Q: The target is Mobilization protein, possibly a single domain of it: MDIELLHIKCKESTRKAFNEYKRQVDVRLFPFDKGLHENLKAQMFQDIGMSVTKYFVNNYSLSLEQLKYLDNTLNEYKMLAGKTADNYSKRHFNI
The starting nanobody, numbered sequentially along its chain, is: DVQLVESGGGLVNPGGSLRLSCAASGRSFSKRVMGWFRQAPGKEREFVVAISSDGSTKDAVSLEGRFTISRDNAKNTVYLQINSLRPEDTAVYYCASSDESTPYMFPDEYYFDYWGQGTLVTVSS

This is the structural model for those sequences.
């Protein structure tokens, strides 16, 4: 498994997921609150995980060790995305 | 509790160079991602360059490598070297810092947790 490519795909997916988070906040039908924020964060985590995992499973035969590395790396990018969304929420909505 | 103070801004001629400094307070400076952003009048804040804890850097491609970041962990200070200055580089330059929990650099303003008040760079036309 190409580690450099893994980080490239994770960064692309994180950017795309955070852009979708911002778009959903912008077009919301209800007041932005902590509940909506947490729901949108959960959607980011799912989107990042699904897009990267699907790419590598479809294009590589991954060992158990490589799957563990992939999962650990994904969790770190999900934490990065969550922090980024938390900072957005705090700056614009104080939540 | 991180505080960031930029300095070194001023008026410069086109083609000149300028070095900005950002003094950081607080613990764990060496573990943080440090970055520079800028905001020109009437424009949105934009990413300029950042440096991770391991010294890896990422710059904005549109700036053609004219902006170089460095850090001095002993002095808790980050620097921005600006070369070949152009009138469009006129902006308030902001120093920014992550907290220590995020190991990967993400060149987005919402990634950064702490911000300085900015230092003005004016390039005469």
């Amino acid at each position: 498994m190409d580690i450099e490519l893994l980080h490239i795909k994770c960064k692309e997916s994180t950017r795309k997921a955070f852009n979708e988070y911002k778009r959903q906040v912008d077009v919301r039908l209800f007041p932005f609150d902590k509940g909506l924020h947490e729901n949108l964060k959960a959607q980011m985590f799912q989107d990042i995980g699904m897009s990267v995992t699907k790419y590598f499973v479809n294009n590589y035969s991954l060992s158990l060790e490589q799957l563990k590395y992939l999962d650990n790396t994904l969790n770190e990018y999900k934490m990065l995305a969550g922090k980024t969304a938390d900072n957005y929420s705090k700056r614009h909505f104080n939540i | 509790d991180v505080q960031l103070v930029e300095s070194g801004g001023g008026l410069v001629n086109p083609g000149g160079s300028l070095r900005l400094s950002c003094a950081a307070s607080g613990r764990s400076f060496s573990k943080r991602v440090m970055g520079w952003f800028r905001q020109a009048p009437g424009k949105e804040r934009e990413f300029v360059v950042a440096i991770s804890s391991d010294g890896s850097t990422k710059d904005a491609v549109s700036l053609e490598g004219r902006f170089t970041i460095s850090r001095d962990n002993a002095k808790n200070t980050v620097y921005l070297q600006i070369n070949s200055l152009r009138p469009e580089d006129t902006a308030v330059y902001y120093c920014a810092s992550s907290d220590e929990s995020t190991p990967y650099m993400f060149p987005d303003e919402y990634y950064f947790d702490y911000w300085g008040q900015g230092t003005l760079v004016t390039v005469s036309s």

A: Every structure and outcome discussed here is a model prediction, and none is an experimental measurement.

Q: What does Y104W+E109D+Y111F do in the binder's CDR3?

A: Predicted affinity decreases. In the starting design, Y104 rests against the target's H7, E76 and Y77 and hydrogen-bonds to E76, E109 pairs with the target's R91, and Y111 lies on its L80. The variant has no reliable pose. Tryptophan may be too bulky, or aspartate too short, but the effects cannot be separated.

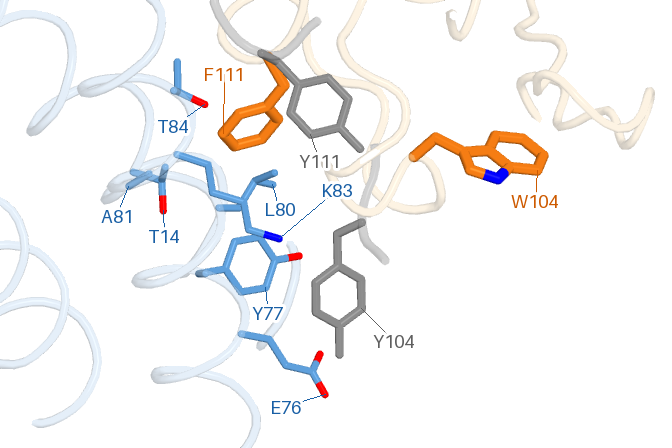
Y111F and Y104W are shown with target E76, Y77 and L80, with old side chains gray, new ones orange and target residues blue. The close-ups each come from a single predicted structure, whose polar contacts are dashed; the discussion ignores those that don't recur across predictions.

Q: What about F106D+Y110Q+F112N?

A: This is predicted to destabilize the complex greatly. Binder F106 covers target T14, R15 and T84. Binder Y110 sits among target F18, Y88, R91 and H92, hydrogen-bonding to H92 and, through its backbone, to N87. F112 only grazes the target. Trading these rings for polar groups probably removes much of the buried surface, though the variant cannot be placed with confidence.

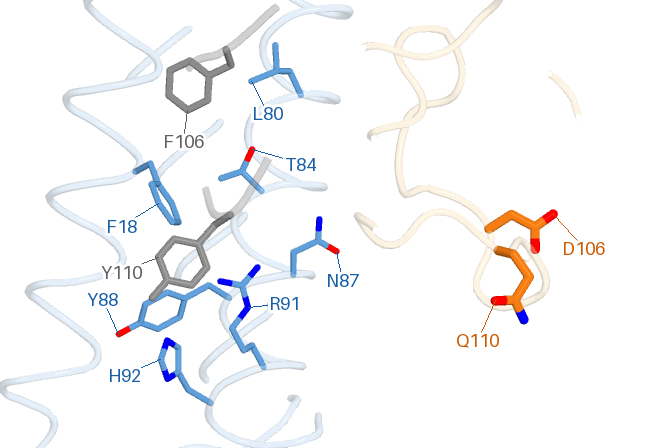
Y110Q and F106D are laid onto the earlier pose, with target F18, T84, Y88 and H92.

Q: And Y111H alone?

A: Predicted binding is sharply reduced, and no dependable pose remains. The tyrosine lies against target L80, so the smaller, more polar histidine is presumably a poor partner for that hydrophobic side chain.

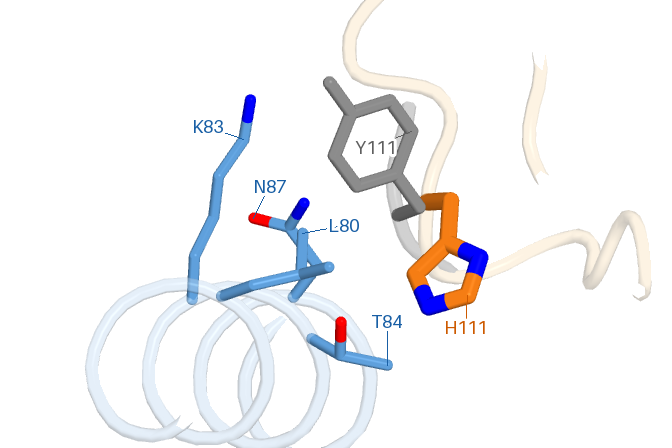
Y111H is shown with target L80, K83, T84 and N87.

Q: How does M105S+F106Y+D108Y fare?

A: It is expected to be a much weaker binder. M105 only brushes target K11, but binder D108 contacts target F18 and forms a salt bridge with R15. Tyrosine there removes the charge, while tyrosine at 106 adds a hydroxyl to a ring already in contact. Either could be costly, and the pose is too uncertain to tell.

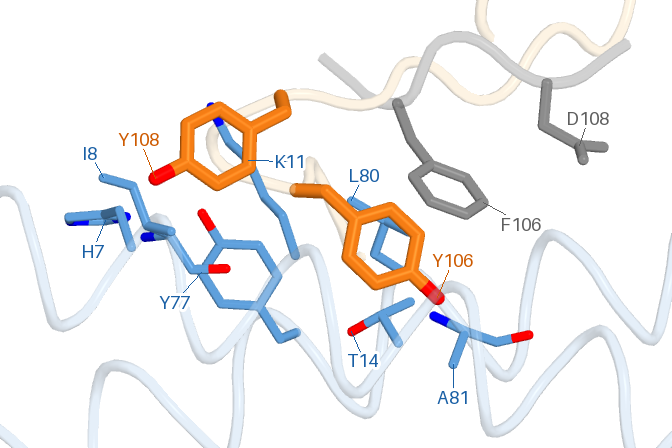
D108Y and F106Y are laid onto the earlier pose, with target K11, T14 and L80.

Q: What happens with T102S+Y111F?

A: Predicted affinity increases, and this becomes the current lead. T102 hardly reaches target L80 and K83, whereas S102 hydrogen-bonds to target E76. F111 keeps the L80 contact and adds K83, plausibly because a plain ring suits leucine and the hydrocarbon stem of lysine. Binder E100, F106 and D108 also gain contacts with target L80, F18 and T84, respectively. The two mutations share the credit.

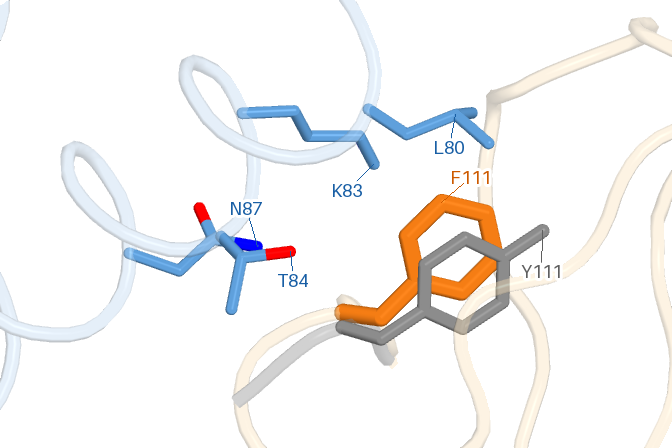
Y111F is shown with target L80, K83, T84 and N87.

Q: What does F106M+Y110S+F112S do to that lead?

A: The variant is far inferior by the score, with no trustworthy pose. In the lead, F106 spans target T14, R15, F18, L80 and T84, Y110 keeps its contacts around Y88, and F112's backbone hydrogen-bonds to R91. Methionine is hydrophobic but lacks a flat face, and the serines probably leave gaps.

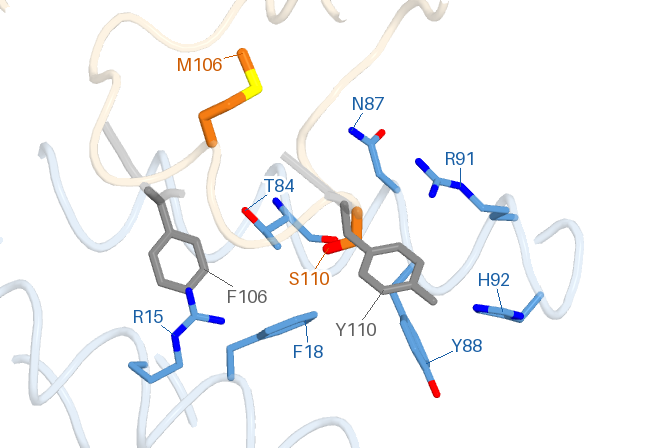
Y110S and F106M are laid onto the earlier pose, with target R15, F18, Y88 and H92.

Q: And Y104T+F106L+Y110G?

A: Predicted affinity decreases steeply, and the binder's position becomes uncertain. The mutations remove the rings facing the target's Y77, R15 and Y88, respectively. Glycine leaves no side chain and may also loosen the loop, but no single mutation can be blamed.

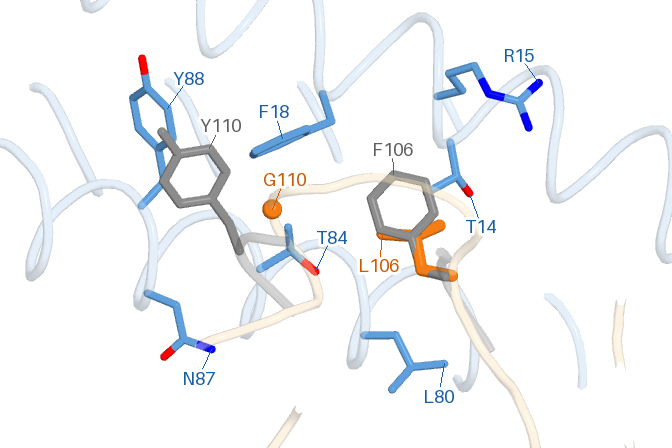
Y110G and F106L are shown with target R15, F18, T84 and Y88.

Q: What about K58D, in CDR2?

A: It is predicted to stabilize the complex and is carried forward. K58 has no lasting target contact, while D58 forms a salt bridge with target K11. The charge reversal appears to suit this basic neighbour. The gain comes even though target R15 loses its salt bridge with binder D108 and its hydrogen bond to P107's backbone.

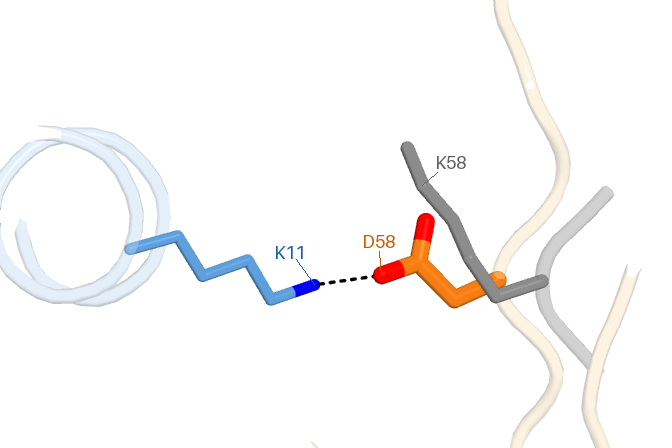
K58D is shown with target K11.

Q: How does D99L+Y104L, in CDR3, compare with the current lead?

A: Predicted binding is reduced. Position 99 only skims target K83 with either side chain, and L104 gives up the tyrosine's contacts with target H7, E76 and Y77. Binder E100 also leaves L80. Binder S98 gains a hydrogen bond to K83 and D108 regains its R15 salt bridge, but these apparently do not offset the losses in this variant.

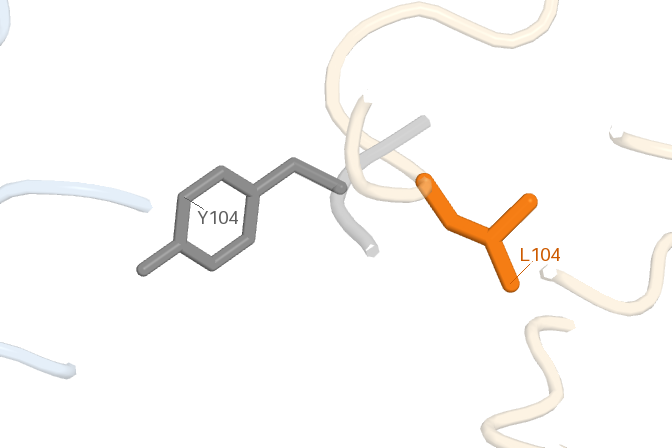
Y104L is shown with the old binder laid onto the new pose, and no target residue is close enough to be drawn.

Q: What does D99L+E100V+P103D give?

A: This is expected to be a stronger binder, and it takes over as the current lead. L99 now hydrogen-bonds to target K83 through its backbone. V100 contacts target L80 and K83 as the glutamate did, with a nonpolar side chain that may suit L80 better. Position 103 stays off the target. Binder P107 and D108 recover their bonds to R15, which suggests a subtle shift of the loop, though no mutation is isolated as the cause.

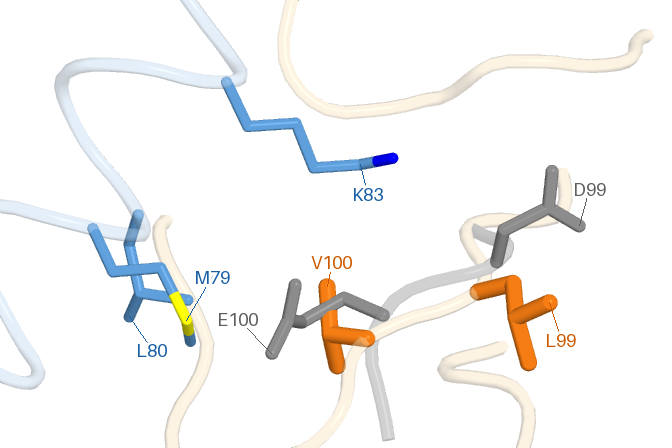
E100V and D99L are shown with target M79, L80 and K83.

Q: And Y110S by itself?

A: Predicted binding is drastically reduced, and no credible pose is left. The tyrosine contacts target F18, T84, Y88, R91 and H92, with hydrogen bonds to N87 and H92. Serine keeps a hydroxyl but cannot fill that space or reach as far. This single mutation points to the large ring as an anchor.

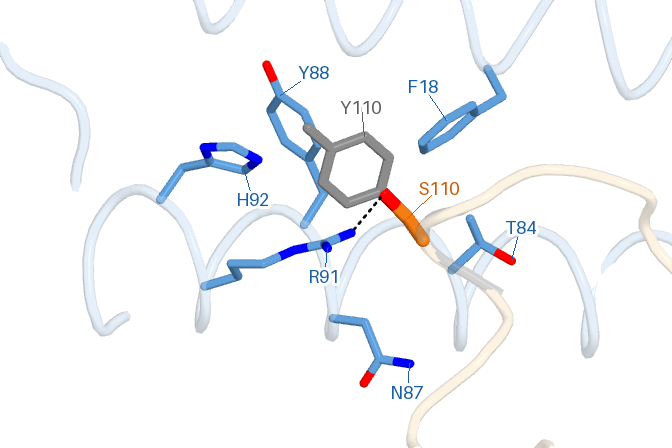
Y110S is shown with target F18, T84, N87, Y88, R91 and H92.

Q: What about V33T+S52T+Y104L, across all three CDRs?

A: It is inferior by the score. Positions 33 and 52 have no persistent target contact before or after, and this time L104 keeps the contacts with target H7, E76 and Y77. However, binder L99, S102 and P107 lose their hydrogen bonds to target K83, E76 and R15, respectively, which may reflect an indirect change in how CDR3 sits.

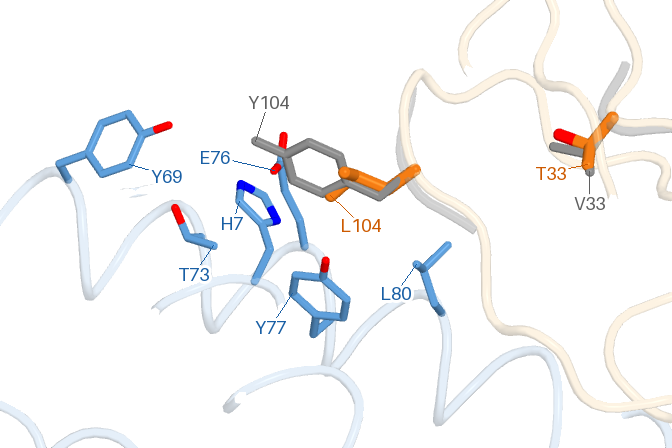
Y104L and V33T are shown with target H7, E76 and Y77.

Q: And R32Y+V33T+Y104L?

A: Predicted binding is improved, making this the current lead. CDR1 positions 32 and 33 remain off the target, and L104 meets target H7, E76 and Y77 as the tyrosine did. The contacts do not explain the gain. The previous variant differs only in carrying S52T instead of R32Y, so leucine at 104 seems acceptable in the right surroundings.

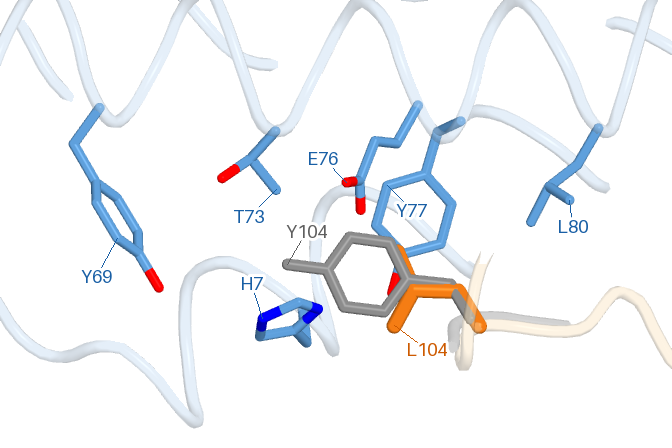
Y104L is shown with target H7, E76 and Y77.

Q: What happens with S101Y+Y110I+D113A?

A: The mutations are predicted to destabilize the complex severely, leaving the pose unresolved. S101 makes only glancing contact with target M79. Isoleucine at 110 lacks the ring and the hydroxyl, and alanine cannot make D113's salt bridge with target K83 or its hydrogen bond to N87. Since Y110 is also lost, the cost of D113A is unknown.

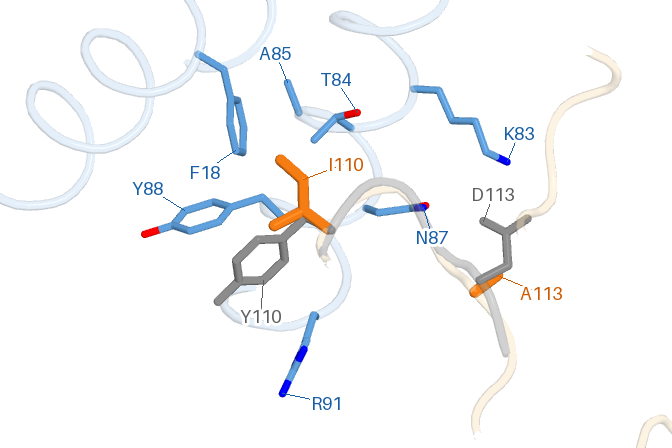
Y110I and D113A are laid onto the earlier pose, with target F18, K83, N87 and Y88.

Q: How does L99R+F106T+D108S fare?

A: Predicted affinity decreases greatly, and the binder has no convincing placement. L99's backbone bonds to target K83, where an arginine would bring like charges close. Binder F106 and D108 both contact target R15, F18 and T84, and the replacements give up the ring and the R15 salt bridge. All three changes may contribute.

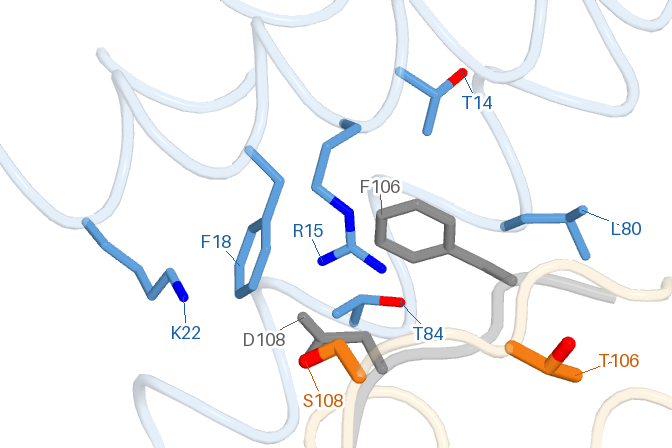
D108S and F106T are laid onto the earlier pose, with target R15, F18 and T84.

Q: And D108G+F111Y?

A: This is expected to be a far weaker binder. G108 loses the contacts with target R15, F18 and T84, including the salt bridge. Y111 no longer rests on target L80 and only grazes K83, T84 and N87. Binder L99 and P107 lose their backbone hydrogen bonds, and L104 leaves target H7. The starting design accommodates Y111, so glycine is the likelier culprit, though it is not tested alone.

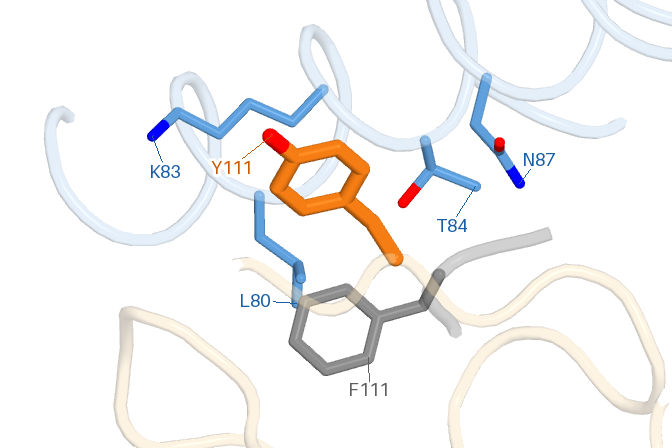
F111Y is shown with target L80, K83, T84 and N87.

Q: Which design is best overall?

A: The lead carrying R32Y+V33T+K58D+D99L+E100V+T102S+P103D+Y104L+Y111F is far superior to the start by the score, and its interface is predicted with confidence.
Its sequence is: DVQLVESGGGLVNPGGSLRLSCAASGRSFSKYTMGWFRQAPGKEREFVVAISSDGSTDDAVSLEGRFTISRDNAKNTVYLQINSLRPEDTAVYYCASSLVSSDLMFPDEYFFDYWGQGTLVTVSS

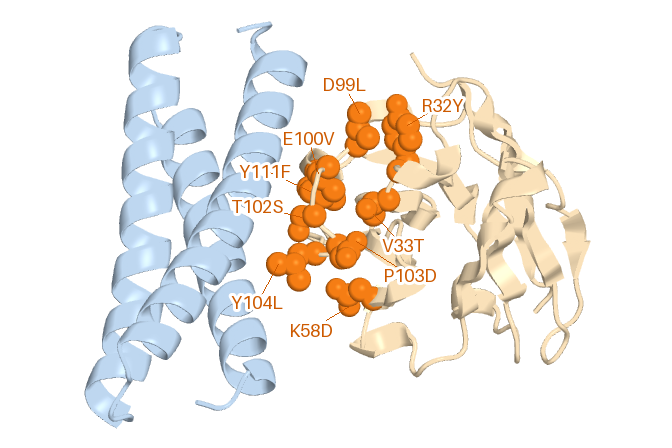
The final complex is shown with the target pale blue, the binder pale orange and the side chains that differ from the start as orange spheres.

Q: What does this target want from a binder?

A: The predictions favor a CDR3 that lays rings and other nonpolar groups across the target's helices, with acids beside its basic residues. Binder Y110 is the clearest anchor, filling the site around target F18, Y88, R91 and H92. Phenylalanine is favored at 106, against target T14, R15, F18 and T84, although it is only ever replaced alongside other mutations. Position 111 suits a hydrophobic ring against target L80 and K83, with V100 and the backbone of L99 also engaging K83. Position 104 accepts tyrosine or, depending on the other mutations, leucine against target H7, E76 and Y77.

The models also favor keeping binder D108 opposite target R15, where P107's backbone bonds too, and D113 opposite K83 and N87. Aspartate at 58 improves predicted binding when introduced, although its bridge to target K11 is not among the final model's main contacts. The predictions argue against histidine at 111, against removing the ring at 110, and against combinations that replace F106 or strip the charge from D108.